Minibinder variants against a Streptomycetaceae PRC-barrel domain protein

Target, a PRC-barrel domain protein from Streptomycetaceae: MSEQRHDVDLWTYRDASGHRVGADLVGFHVEAEDGPIGKVDRMAEDFGPQYLVVDTAPWIFHHRVLLPAVTVREVDLERRTVRVDRSKEEIGAAPPLVRAEQHTDLDLRAELALYYGPFYGGRLP

Starting minibinder: SKEEALEMLRRIKRENPELSFKEVHRKFRKEAAGYPFEDRVEAIREFARENSPAFLEALRRAQ

Predicted starting complex, target first:
């Protein structure tokens, strides 16, 4: 806990996002601040760290990305769209999810926390 | 190139030490629009790595 303090809940949806436990978001479009990046391929289990796996094949080389729940700004059920508050470039620069099963890899998720944390922690290096 | 884009991120941080990480990236996004997408992505990836506290400490010790 020393370096990250409380990690500012990277793995918890923000209250304002409109996400609810148990909601099935698979297949929803995912929009970054600067446009679409793909579709939700998989969700985390209902309990524990929350995140989305997004299939971004159309624009990022051909790999999935793992988005911590904190990145979700809004879940729009009417349009079946998840809007996140990072840009395409910022998402593309995150540690990659090269193989789908890596979403359970604790080392990869720790790397993602180190990557996304500065965007949400308010702490500057 | 990737290196040019990375140097732009480094410069923005150096010239604006008070900006948050998010604000540095927002400024970079505006100024680097002319670089190819892959170059911007790679620059952001390396910049984030360079600016992690653990990485910076390790890098300084190695130099």
């Amino acid at each position: 806990m020393s370096e990250q303090r409380h990690d500012v809940d990277l793995w918890t949806y923000r209250d304002a996002s409109g996400h609810r436990v148990g909601a099935d978001l698979v297949g929803f479009h995912v929009e970054a601040e600067d446009g679409p990046i793909g579709k939700v391929d998989r969700m985390a289990e209902d309990f524990g760290p929350q995140y989305l796996v997004v299939d971004t094949a159309p624009w990022i080389f051909h790999h999935r990305v793992l988005l911590p729940a904190v990145t979700v700004r809004e879940v729009d059920l009417e349009r079946r769209t998840v809007r996140v508050d990072r840009s395409k470039e910022e998402i593309g620069a995150a540690p990659p999810l090269v193989r789908a099963e890596q979403h359970t890899d604790l080392d990869l998720r720790a790397e993602l926390a180190l990557y996304y944390g500065p965007f949400y922690g308010g702490r500057l290096p | 190139s990737k290196e040019e884009a990375l140097e732009m991120l480094r410069r923005i941080k150096r010239e604006n030490p008070e900006l948050s990480f998010k604000e540095v990236h927002r400024k970079f996004r505006k100024e680097a629009a002319g670089y190819p997408f892959e170059d911007r992505v790679e620059a952001i990836r390396e910049f984030a790595r360079e600016n992690s506290p653990a990485f910076l400490e390790a890098l300084r010790r190695a130099q």

All structures were modeled, and every effect on binding was predicted rather than measured.

The first design was R45M+A48L, both in binder helix 3. R45 had hydrogen-bonded to the backbone of target G92 and A93, and A48 had rested against target Y115. The pair was predicted to be detrimental to binding, so the starting sequence remained the current lead. The variant could not be placed reliably on the target. Methionine cannot supply arginine's hydrogen bonds and leucine may have crowded Y115, but the two effects were not separated.

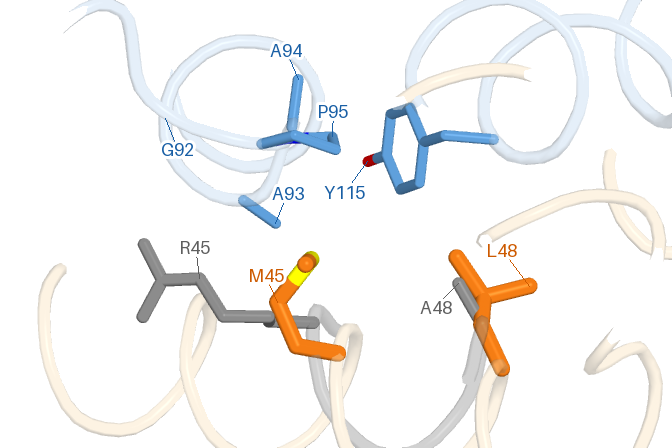
R45M+A48L overlaid on the earlier pose near target G92, A93 and Y115, with old side chains gray, new ones orange and target residues blue. Throughout, dashed lines are the polar contacts of just the one model drawn; the text follows the consensus of the predictions, so the two can differ.

F55Y added a hydroxyl to a helix 3 residue that had no consistent target contact. The variant was expected to bind more weakly than the current lead and was dropped. Its placement was uncertain, and the contacts did not explain the loss.

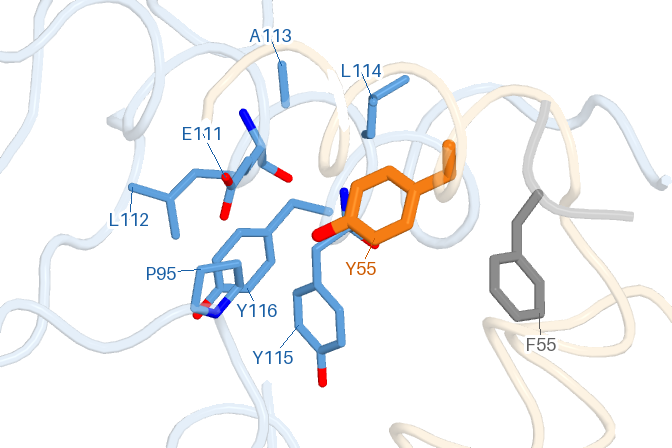
F55Y overlaid on the earlier pose near target L114 and Y115.

R45Y replaced only the arginine that had bonded to the backbone of target G92 and A93. Predicted binding went down, and R45 stayed. No dependable pose emerged. Tyrosine probably could not match the way arginine's flexible, positive side chain donates hydrogen bonds to backbone carbonyls.

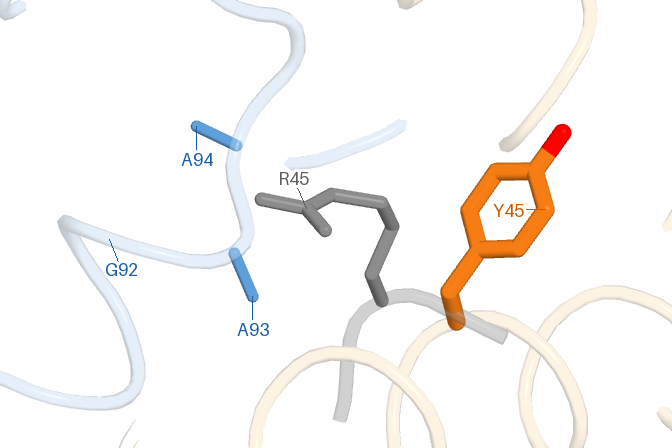
R45Y overlaid on the earlier pose near target G92, A93 and A94.

H25E changed a helix 2 histidine that had lain against target E90 and F119. The modeled association was weaker than in the current lead, and the change was discarded. The new contacts could not be resolved, but a carboxylate here would plausibly repel E90 and cover F119 poorly.

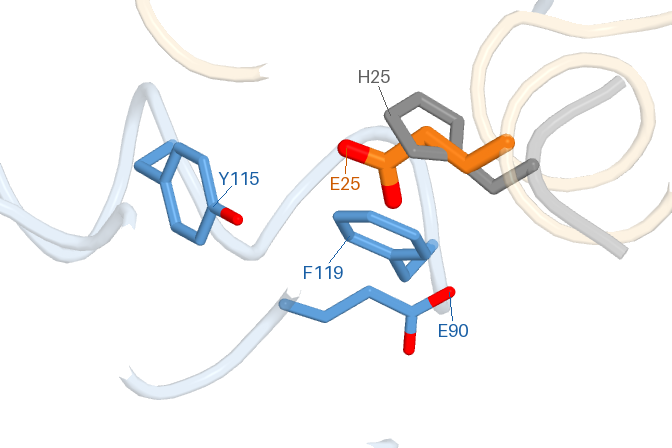
H25E overlaid on the earlier pose near target E90, Y115 and F119.

E18D+K22W altered a binder loop residue with no lasting target contact and a helix 2 lysine that had touched target F119 and the like-charged R86. Next to the current lead, the variant was predicted to bind worse, and neither change was kept. It had no clear binding position. Tryptophan may have been too bulky, although E18D could also have contributed.

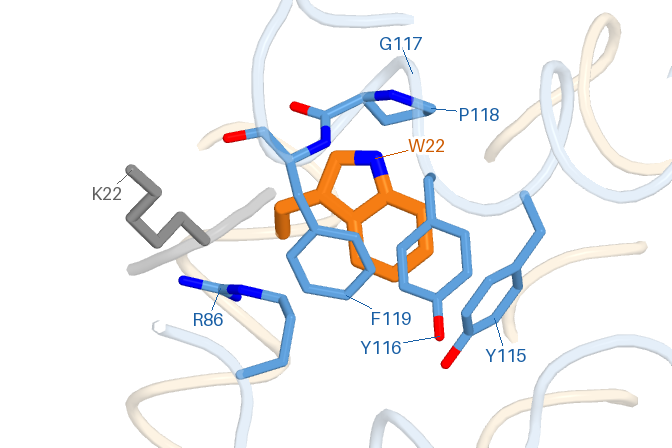
K22W overlaid on the earlier pose near target R86, P118 and F119.

K22E reversed the charge of that lysine beside target R86 and F119. In the predictions it looked like an improvement, and it became the current lead. E22 formed a salt bridge with R86 and still touched F119, while binder H25 lost its contact with target E90. Turning a repulsion into an attraction was the likely source of the gain.

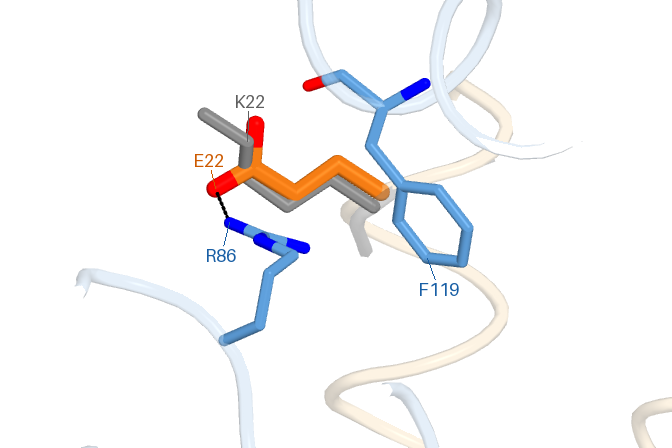
K22E with target R86 and F119.

E22Q put a neutral amide in place of the carboxylate that had paired with target R86. It was predicted to be highly detrimental to binding, so E22 was retained. The model gave no trustworthy pose. Because glutamine is nearly the same size as glutamate, the loss suggested that the charge itself mattered.

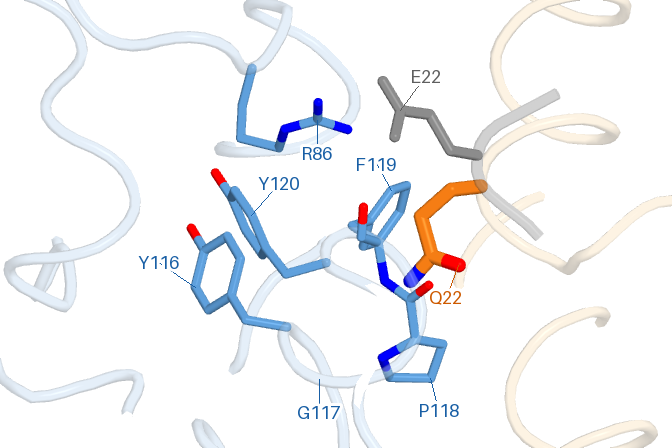
E22Q overlaid on the earlier pose near target R86 and F119.

R45F placed an aromatic ring where arginine had reached the backbone of target G92 and A93. The variant was expected to bind far more weakly than the current lead and was set aside. Its contacts were undetermined. Phenylalanine's side chain donates no hydrogen bonds, and together with the methionine and tyrosine designs, this suggested that greasy bulk could not substitute for them.

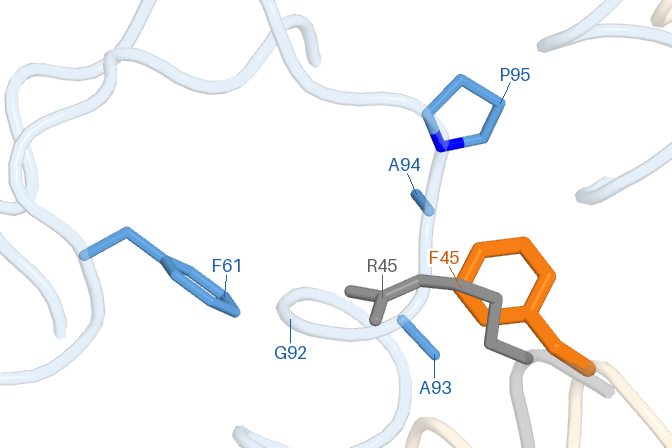
R45F overlaid on the earlier pose near target G92 and A93.

R40N shortened the helix 3 residue that had formed a salt bridge with target E89. Predicted binding fell sharply, and R40 was kept. The variant found no well-defined position. Asparagine presumably lacked both the reach and the charge to hold E89.

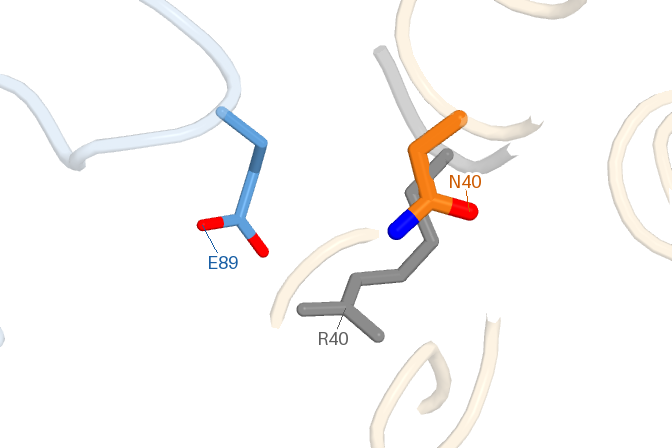
R40N overlaid on the earlier pose near target E89.

E22Y exchanged the binder glutamate next to target R86 and F119 for tyrosine. The computed interaction was much weaker than in the current lead, which stood unchanged. No reliable complex was obtained. As with glutamine, the missing negative charge was the likely cause, and any aromatic contact with F119 apparently did not compensate.

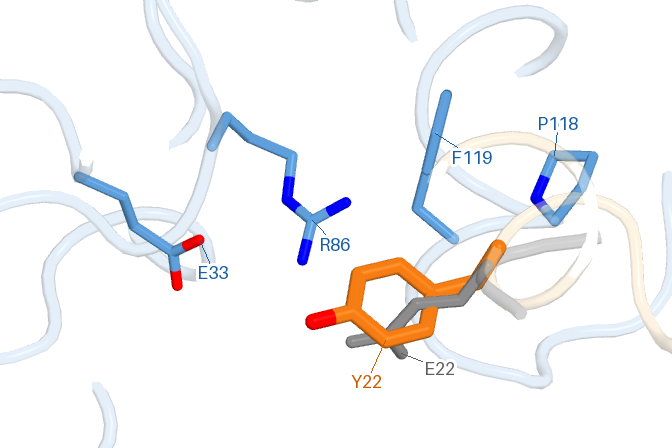
E22Y overlaid on the earlier pose near target R86 and F119.

R29Y+N51V spanned binder helices 2 and 3. R29 had formed a salt bridge with target E33 and leaned on target S87, while N51 had only grazed target L124. Against the current lead, the variant was predicted to bind far worse and was not kept. Its pose was uncertain. Loss of the salt bridge was a plausible reason, though this design alone could not assign the blame.

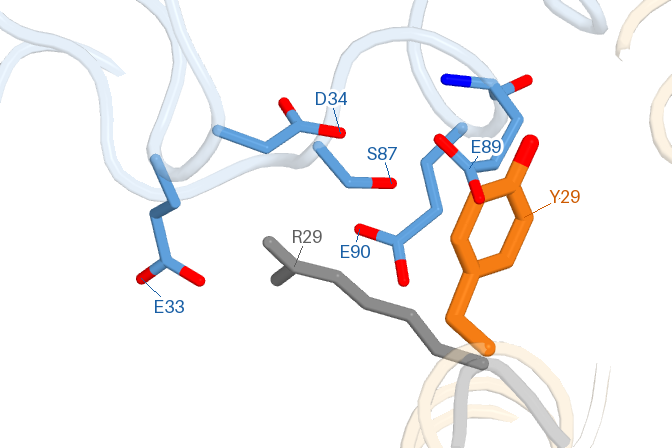
R29Y overlaid on the earlier pose near target E33, S87 and E90.

H25F+F37I changed the binder histidine beside target F119 and a helix 3 phenylalanine that had covered target K88 and E89. As modeled, the pair looked like a large step backward, and both changes were dropped. The new contacts could not be established. The cause may have been lost polarity at position 25, the loss of a broad ring at position 37, or both.

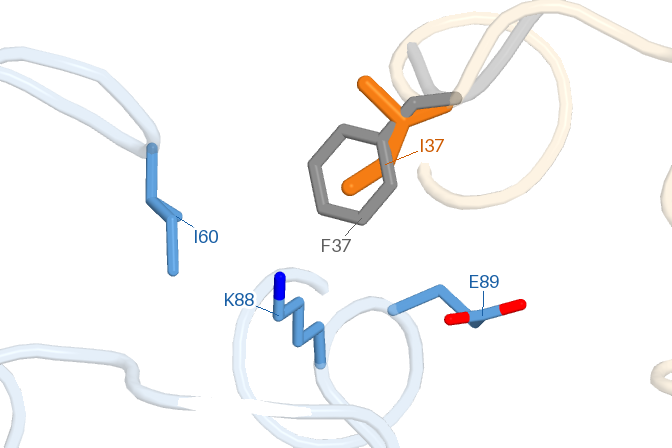
F37I overlaid on the earlier pose near target I60, K88 and E89.

R29Y was then made alone, removing the arginine that had engaged target E33 and S87. It was predicted to be strongly detrimental to binding, and R29 stayed. Again there was no dependable pose. This change was thus enough for a large loss without N51V, probably because tyrosine offered no positive charge to an acidic part of the target.

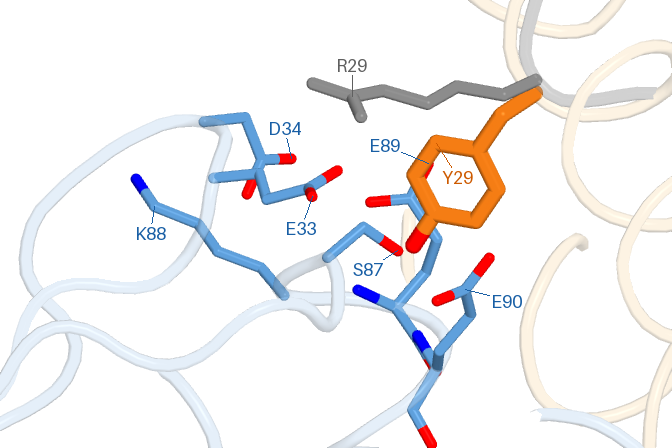
R29Y overlaid on the earlier pose near target E33, D34 and S87.

P53E replaced a helix 3 proline that had just brushed target L114. The variant was expected to bind more tightly and became the current lead, now carrying K22E+P53E. E53 made no persistent target contact, although binder F37 gained one with target I60. Direct contacts at position 53 did not explain the gain. Proline lacks a backbone amide hydrogen, so removing it may have steadied the helix.

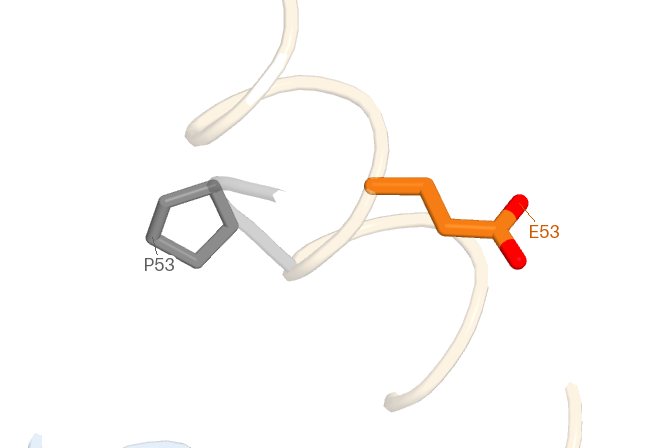
P53E with the old binder overlaid on the new pose and no target residue near enough to draw.

F21Y+A33K changed a helix 2 ring that had sat against target P118 and F119, along with a binder loop alanine that had no regular target partner. Predicted binding rose sharply, and both changes joined the current lead. Y21 kept the old contacts and also reached target L124, while K33 had no consistent contact. Elsewhere, binder E22 lay against target F119, binder H25 regained target E90, and binder R29 came near the like-charged target R86. Wider packing by Y21 may have helped, but neither change was tested alone.

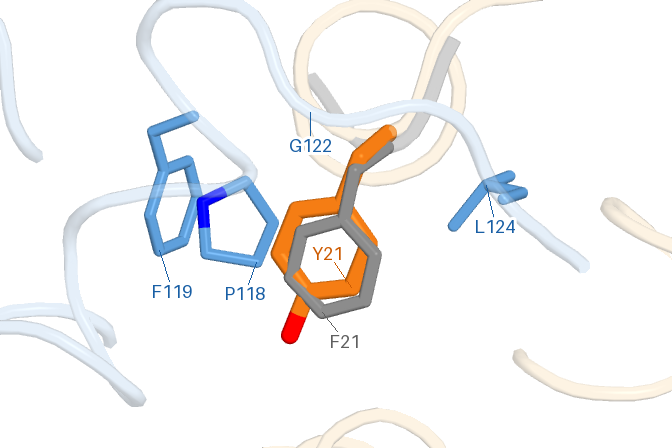
F21Y with target P118, F119, G122 and L124.

H25W enlarged the binder residue lying against target E90 and F119. The modeled association was far weaker than in the current lead, so H25 was retained. The variant's placement was unreliable. Taken with the glutamate and phenylalanine designs, this suggested that the site preferred a compact, polar ring with no negative charge.

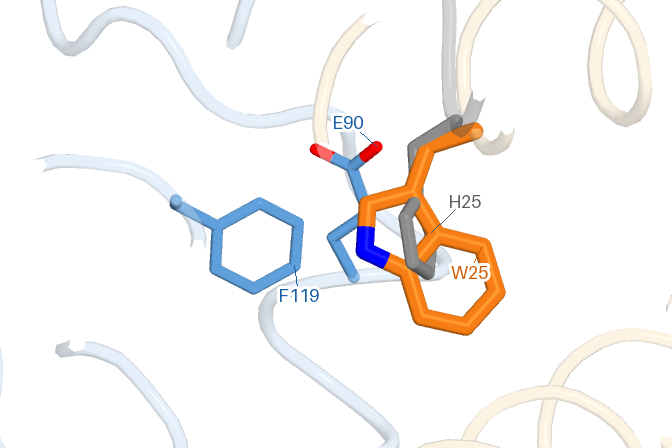
H25W with target E90 and F119.

R26A+F37P removed a helix 2 arginine that had paired with target E33 near target R86, and the helix 3 ring that had contacted target I60, F61, K88 and E89. The variant was predicted to bind far worse than the current lead and was discarded. A26 held no steady contact, and P37 only skimmed E89. Binder R29 also lost target S87, and binder V41 lost target G92. The missing salt bridge, the reduced packing and proline's effect on the helix could each have contributed.

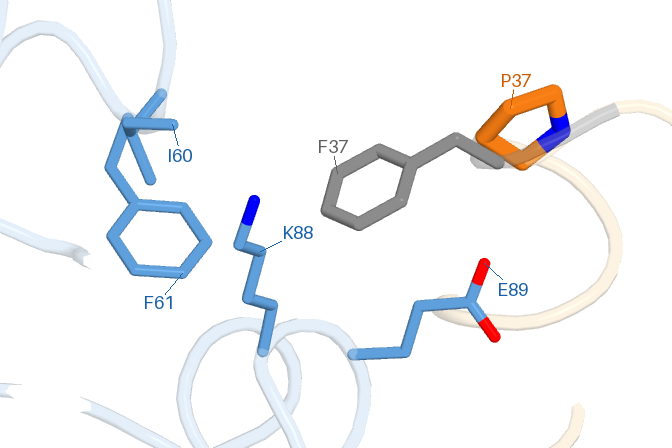
F37P with target I60, F61, K88 and E89.

The best design overall was F21Y+K22E+A33K+P53E, which was predicted to bind far better than the starting minibinder and had a confidently modeled interface.

Its sequence: SKEEALEMLRRIKRENPELSYEEVHRKFRKEAKGYPFEDRVEAIREFARENSEAFLEALRRAQ

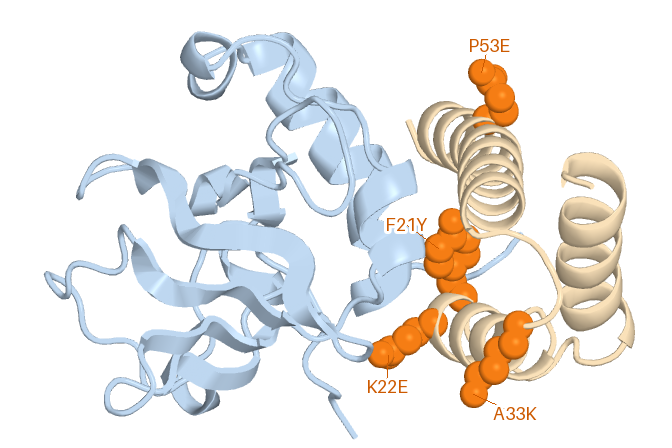
The whole final complex, with the target pale blue, the binder pale orange and side chains that differ from the start as orange spheres.

The predictions favored a binder whose helices 2 and 3 matched the target's charges site by site. That meant an acid at binder position 22 for target R86, an arginine at 29 for target E33 and E90, and another at 40 for target E89. Binder R26 also paired with E33, though its contribution was never isolated. Arginine was preferred at position 45, where it hydrogen-bonded to the target backbone at G92.

For packing, the favored design had tyrosine at binder position 21 against target P118, F119 and L124, histidine at 25 against target E90 and F119, and phenylalanine at 37 across target I60, F61, K88 and E89. Binder V41 and I44, which were never varied, lay over target E89 and A93, and the small binder A48 met target Y115. Glutamate was preferred to proline at binder position 53. The changes to avoid, according to the predictions, were a positive or neutral residue at 22, an acid or a larger ring at 25, tyrosine at 55, and uncharged replacements for the arginines at 29, 40 and 45. Smaller residues at 37 also fared poorly, although they were only tried alongside other changes.